# Designing a nanobody against 3-oxo-tetronate 4-phosphate decarboxylase

The target is 3-oxo-tetronate 4-phosphate decarboxylase from an uncultured Intestinimonas species, possibly just one domain of it.

Target sequence: MKYMPERRLFCELGRRMWEKGWVAANDGNLSMRVESGQLLVTPAGVSKGFMTPDMILLLDASGEPLDPGSPWVPSSELLLHLRCYELHGEINGVCHAHPPYATAFACARLPIDVPILGETLMSLGPVPCAPYARTGTPALALVAAPLLAKYNGVLLANHGAVTLGSDLQAAYLRMETLEHTARIHLNTRLLGGGVSLTSEEAAELR

Starting nanobody: EVQLVESGGGVVQPGGSLRLSCVASRITVANSLNAWYRQTPGNQRDWLATIGVRGRIYYADSVKGRFTVSRDNAKNTVYLQMNSLRPEDTALYYCRDSWINYWGQGTLVTVSS

The predicted pose of the binder on its target:
Amino acid sequence: MKYMPERRLFCELGRRMWEKGWVAANDGNLSMRVESGQLLVTPAGVSKGFMTPDMILLLDASGEPLDPGSPWVPSSELLLHLRCYELHGEINGVCHAHPPYATAFACARLPIDVPILGETLMSLGPVPCAPYARTGTPALALVAAPLLAKYNGVLLANHGAVTLGSDLQAAYLRMETLEHTARIHLNTRLLGGGVSLTSEEAAELR
Amino acid sequence: EVQLVESGGGVVQPGGSLRLSCVASRITVANSLNAWYRQTPGNQRDWLATIGVRGRIYYADSVKGRFTVSRDNAKNTVYLQMNSLRPEDTALYYCRDSWINYWGQGTLVTVSS
């Protein structure tokens, strides 16, 4: 089976996503760009905490499965992943999940773009919220595309979040940072609001 | 209705060339992820080449260096230039729009002496 180390990484990250509560039932999806524009993607209808390497699908650059006789089908949100790769030549990983704190901001249709954490500025940057569109449709990829072209993470209104990376692990770690940051933002609002870094303080980080 | 209509197939000798065309209606090829596939009887469709929205191009290893995909936005047409054709290239060739998951009807290419 081609790409066994990569397929094992999908399974490990899926298990971590499930353990962290970012996914429920069959939701969430990961993808990785490999040779010749081909993609590895998580299957539809499978809990991401229960994946085995054979469940990860190899697709051509246009999103058609290459594995003969596989009983698995690609994630229903494949078009969102394909759009990310078309927007960026340097991106080789995409993570989509429903982490509760980030998803709460998405359901409130609020961005996470106030610089209250220096490390978040350096690794993730601001996270806008894309307009609502129905999941599993071309419209979702289209409304998110202007933001996915510019930002490392994007909230999807009333849905969840997407993060991009130079590889799959980088995309996953950005989702960790996004959820961690979202939780801190929510908690600072309970304390009367966070204090933003000044432009000078933010500039010192780079 | 969306249509993708392939043409340019035919009979050609080994070592010859053909250019396939895929004319789109009711969609714009410039805003889409277009691909070429081929199929022999009893087998899955084989992916050959993809041209993306931003013009990124990918080829299957089996045709890299022999086949070239291109797009003419003014004619709303995607092309597949096939050079150095071999008998194993004999197949029904399909154009696909991956964005709307739509397939053309195919055009037959026969490579025989």

The site combines a helical face of the target (L79, L82, R83, E86, L87) with strand and loop residues around S36, D60 to E64, and H88. Both chains are numbered sequentially, not by an antibody scheme. Every structure and binding effect described here is computed rather than measured.

Each mutant is built on the running best, initially the starting nanobody, and compared with it. Its substitutions are kept only if it takes over that role.

## 1. What does R96->M do?

The binder's R96, in CDR3, forms a salt bridge with target E64 and hydrogen-bonds to the backbone of target S62. Methionine is predicted to diminish binding sharply, and no reliable pose emerges. It retains much of the length, but probably cannot replace the charge and hydrogen bonding.

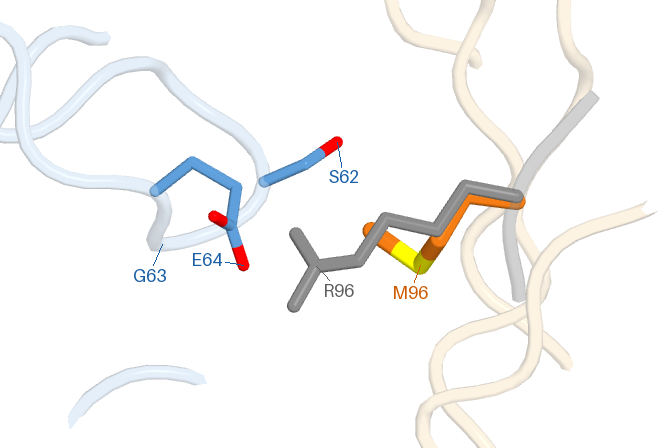
R96->M is overlaid on the earlier pose near target S62 and E64, with the old side chain gray, the new one orange and target residues blue. The close-ups each come from a single predicted structure, whose polar contacts are dashed; the discussion ignores those that don't recur across predictions.

## 2. How do V53->E and R96->Y fare together?

In CDR2, the binder's V53 hydrogen-bonds through its backbone to target E86, while R96 pairs with target E64. This mutant ranks far lower, with its placement uncertain. Losing the salt bridge may be enough, though a new glutamate could also repel E86.

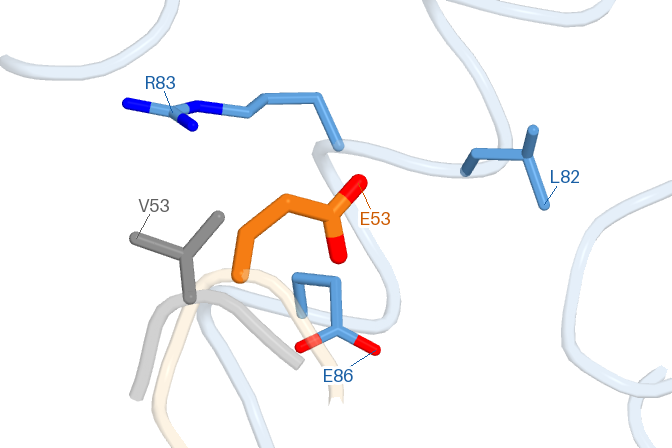
V53->E is overlaid on the earlier pose beside target L82, R83 and E86.

## 3. What follows from L33->Q with R56->G?

The binder's L33, in CDR1, rests against target L82 and E86. Its R56, in CDR2, lies on target H88 and hydrogen-bonds to the E86 backbone. The pair comes out far behind in the prediction, without a dependable pose. Either burying a polar amide or removing the arginine side chain could be responsible.

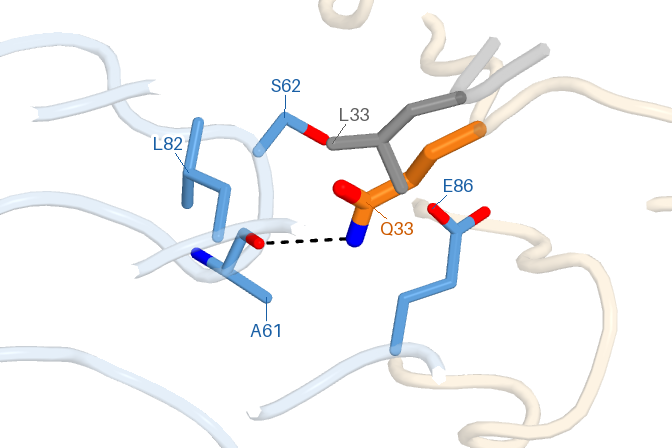
L33->Q is shown with target A61, S62, L82 and E86.

## 4. What happens with R54->Y?

The binder's R54, in CDR2, leans on target L87. Tyrosine is predicted to be harmless but no improvement, so arginine stays. The ring contacts target E86 and L87, and binder L33 reaches target S62, but binder R56 loses its bond to the E86 backbone. These changes may cancel out.

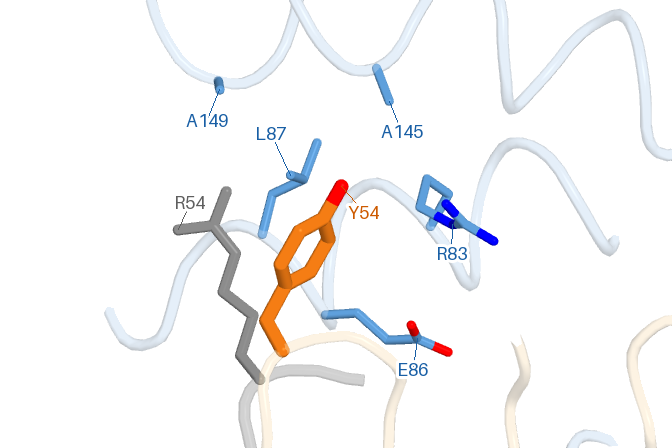
R54->Y is shown near target R83, E86 and L87.

## 5. What is the effect of W99->M?

The binder's W99, in CDR3, sits against target L79, R83 and A141. The mutant ranks about level, and tryptophan remains. Methionine only grazes target L79, L82, R83 and P138, while binder L33 gains contact with target S62. Tryptophan's full bulk appears dispensable.

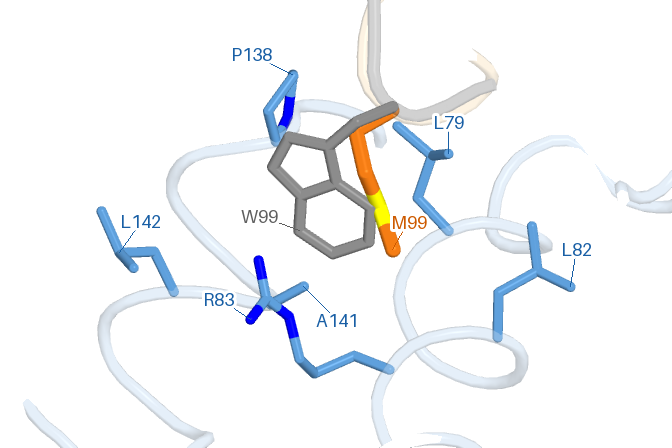
W99->M is shown among target L79, L82, R83 and P138.

## 6. How does T50->I compare?

The binder's T50, in CDR2, touches target A61 and hydrogen-bonds to target S62. Isoleucine is predicted to be very harmful, leaving no trustworthy pose. It branches like threonine but is larger and lacks the hydroxyl, so it probably crowds the loop while forfeiting the bond.

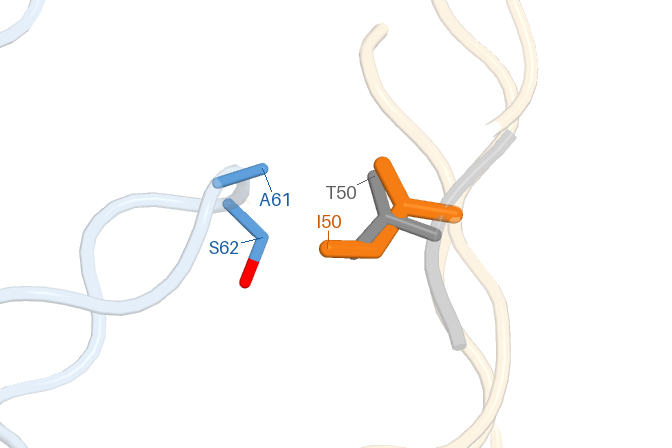
T50->I is shown beside target A61 and S62.

## 7. What does S98->A change?

The binder's S98, in CDR3, contacts target S62 and hydrogen-bonds to its backbone. Alanine is predicted to boost binding, and this mutant becomes the running best. A98 still fits against S62, without the bond. Perhaps that bond did not repay the cost of stripping water from the hydroxyl.

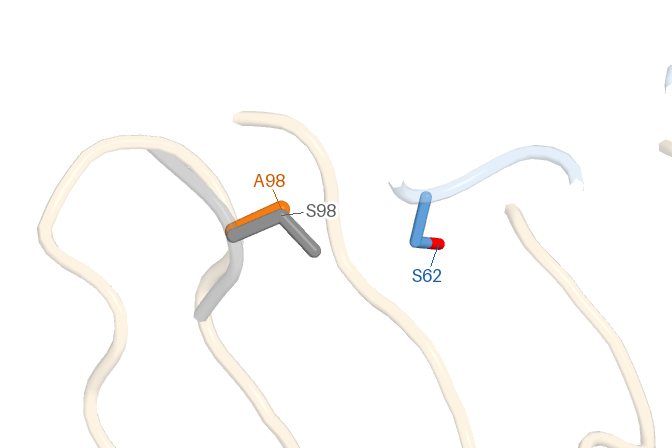
S98->A is shown next to target S62.

## 8. What comes of N31->D with I57->T?

The binder's N31, in CDR1, just brushes target R83, and its I57, in CDR2, has no lasting target contact. The mutant comes out ahead in the prediction, so both substitutions join the running best.

The backbone of D31 now hydrogen-bonds to R83, while T57 still makes no steady contact. Binder Y37 gains a hydrogen bond to target S62, and binder W99 reaches target P138 and L142. A negative charge may suit R83, but neither substitution can be credited alone.

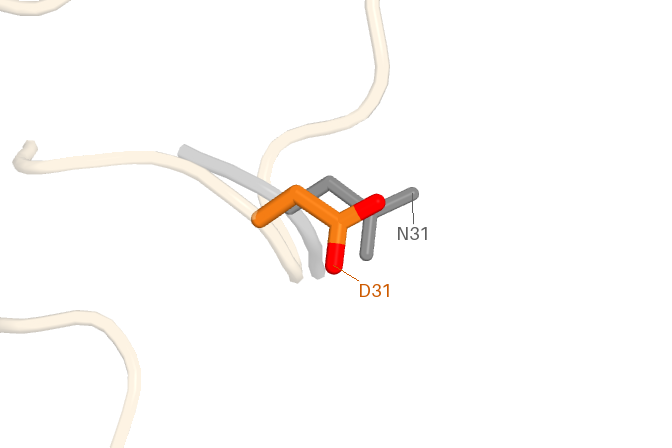
N31->D is shown with no target residue close enough to be drawn.

## 9. How do A98->L and N101->S fare?

In CDR3, the binder's A98 sits against target S62, and its N101 skims target E64. Together the substitutions are predicted to diminish binding greatly, and the pose is unresolved. Leucine may be too large for a spot that accepts serine and alanine, although S101 could contribute.

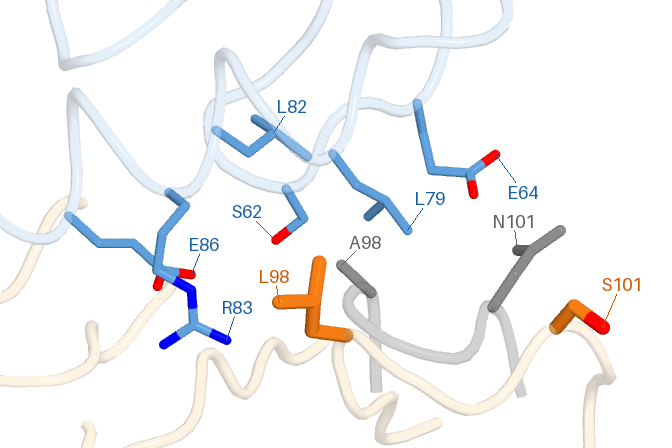
A98->L and N101->S are shown with target residues including S62, E64 and L82.

## 10. What about L33->T with N101->T?

The binder's L33 now lies against target S62, L82 and E86, while N101 has only its glancing contact with target E64. This mutant ranks much lower and finds no convincing pose. Shorter, polar threonine probably fills leucine's space poorly, but the second substitution clouds the cause.

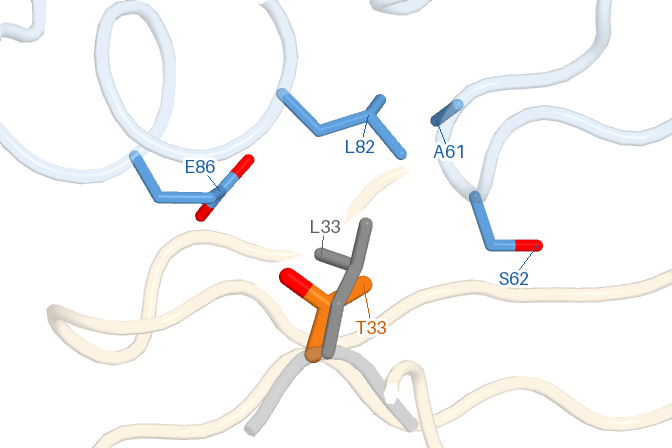
L33->T is overlaid on the earlier pose near target S62, L82 and E86.

## 11. What happens with W99->F?

The binder's W99 spans target L79, R83, P138, A141 and L142. With phenylalanine the mutant ranks higher and becomes the running best.

F99 settles against target L82, R83 and E86. Binder R54 gains contact with E86, and binder R56 bonds to the backbone of target G89 and no longer sits near the like-charged target R33. Binder Y58 loses its hydrogen bond to that arginine. The smaller ring seems to fit the helix more closely, perhaps letting CDR2 resettle.

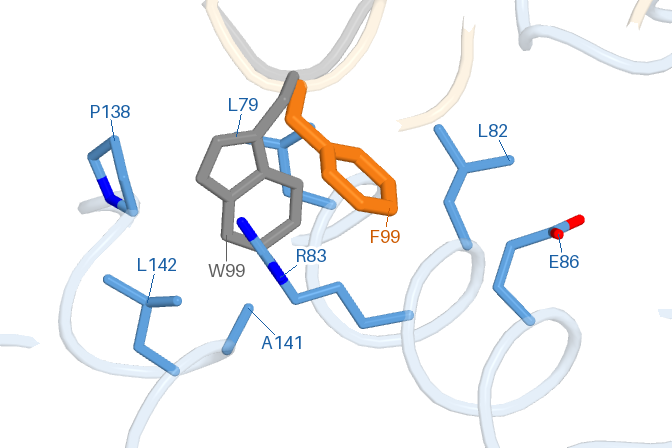
W99->F is shown with target residues including L79, L82, R83 and E86.

## 12. How do R54->Y and R56->Y work together?

The binder's R54 lies on target E86 and L87 and bonds to the L87 backbone; its R56 bonds to the backbone of target G89. The double substitution is predicted to be highly harmful, with no credible pose. Since Y54 was tolerated earlier, suspicion falls on Y56, though R54 has also acquired contacts since then.

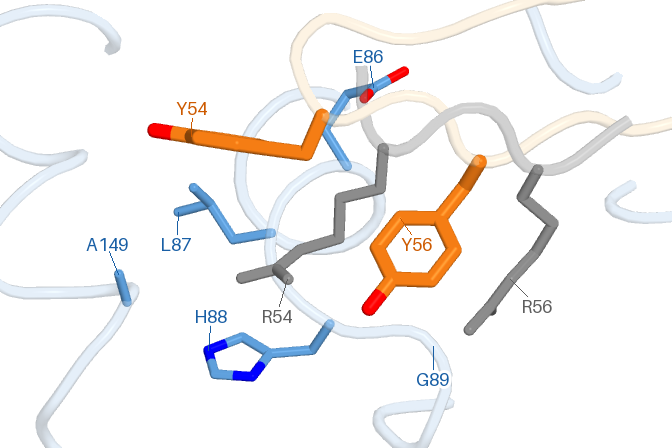
R54->Y and R56->Y are shown near target E86, L87, H88 and G89.

## 13. What does R96->L do?

The binder's R96 still holds target E64 by a salt bridge and the S62 backbone by a hydrogen bond. Leucine comes out far behind in the prediction, and no reliable complex forms. Like methionine and tyrosine, it lacks the positive charge that this spot appears to need.

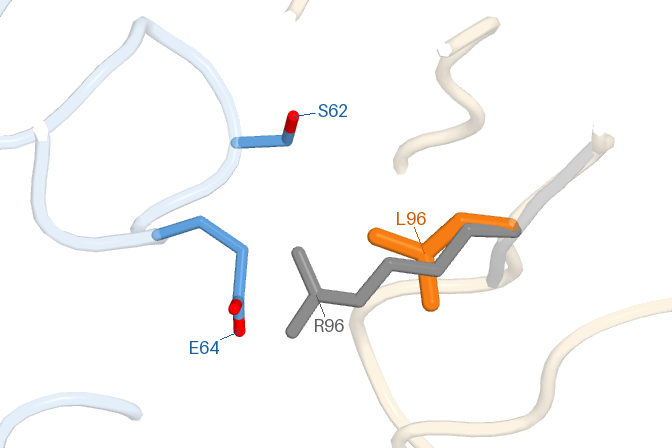
R96->L is overlaid on the earlier pose beside target S62 and E64.

## 14. How does F99->L compare?

The binder's F99 nestles against target L82, R83 and E86. Leucine is predicted to diminish binding steeply. It makes only faint contact with target L79 and R83. Binder Y58 regains its bond to target R33, but binder R54, R56 and K64 lose contacts with target E86, G89 and S36, respectively. A short, branched chain probably covers this patch less well than a ring or the longer methionine.

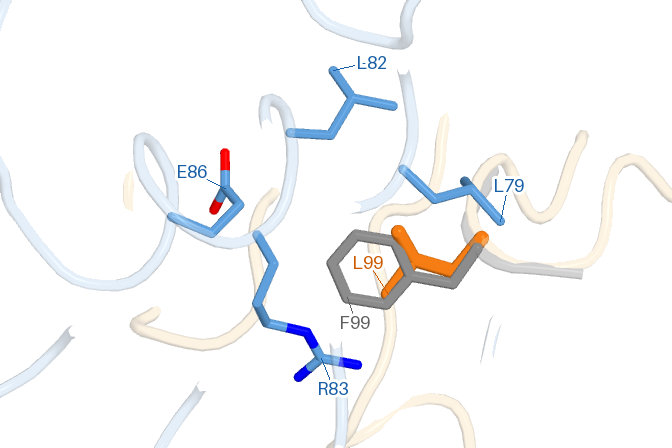
F99->L is shown among target L79, L82, R83 and E86.

## 15. What is the effect of Y58->E?

The binder's Y58, in CDR2, covers target S36, G37 and A61. The mutant ranks far lower. Glutamate hardly reaches those residues, binder T50 lets go of target A61 and S62, and binder V53 stops packing against target E86. Binder R96 gains a bond to S62, but binder R56 again nears the like-charged target R33. The broad ring likely steadies CDR2 in a way glutamate cannot.

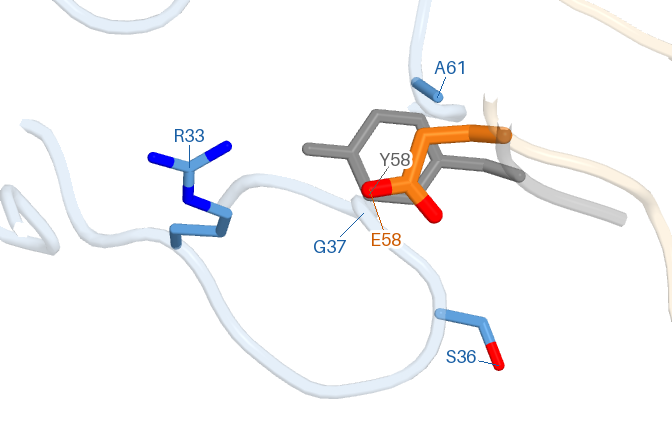
Y58->E is shown with target R33, S36, G37 and A61.

## 16. What follows from L33->N?

The binder's L33 fills the space between target S62, L82 and E86. Asparagine is predicted to be severely harmful, and the binder's position becomes uncertain. Its size is similar to leucine's, so polarity is the likely problem, consistent with the glutamine and threonine mutants.

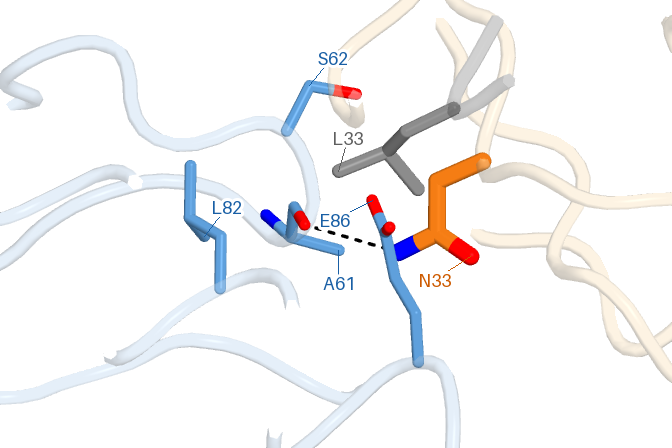
L33->N is shown near target S62, L82 and E86.

## 17. How do T50->L and R54->I fare together?

The binder's T50 touches target A61 and bonds to target S62; its R54 contacts target E86 and L87 and bonds to the L87 backbone. The mutant falls far behind in the prediction.

L50 touches A61 and S62 without a hydrogen bond, while I54 rests on L87 and bonds to E86 through its own backbone. Binder V53 and D61 gain contacts, but binder L33, R56 and Y58 each lose some. The missing hydroxyl may matter, as with T50->I, though I54 could share the blame.

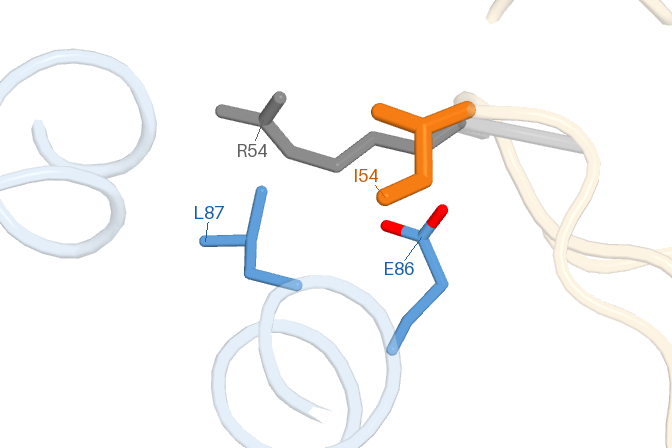
R54->I is shown near target E86 and L87, with the old binder overlaid on the new pose.

## What this target wants from a binder

The best design overall is mutant 11, carrying N31->D, I57->T, S98->A and W99->F. It ranks far higher than the start, and its interface is predicted with confidence.

Final nanobody: EVQLVESGGGVVQPGGSLRLSCVASRITVADSLNAWYRQTPGNQRDWLATIGVRGRTYYADSVKGRFTVSRDNAKNTVYLQMNSLRPEDTALYYCRDAFINYWGQGTLVTVSS

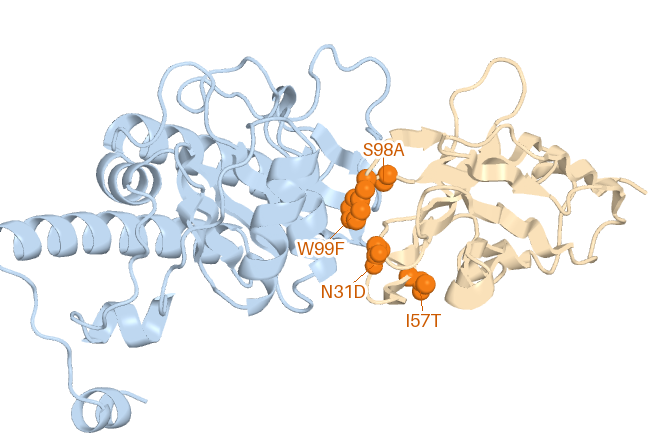
The final complex shows the target in pale blue, the binder in pale orange and the side chains that differ from the start as orange spheres.

Along the target's D60 to E64 stretch, the predictions favor arginine at binder position 96 for the salt bridge, threonine at 50 for its small size and hydroxyl, and a compact alanine at 98. The binder's framework residues Y37, W47 and W103 also contact this stretch, but are untested.

Against the target helix, they favor nonpolar leucine at binder position 33 and phenylalanine at 99. Tyrosine at 58 suits target S36, G37 and A61. Binder R54 and R56 bond to the target backbone and seem worth keeping, although position 54 accepts tyrosine in the starting design and 56 is never changed alone. Binder D31 and T57 are supported only as a pair.

The predictions argue against uncharged residues at binder position 96, polar ones at 33, larger hydrophobic ones at 50, glutamate at 58, leucine at 99 and, less certainly, bulk at 98.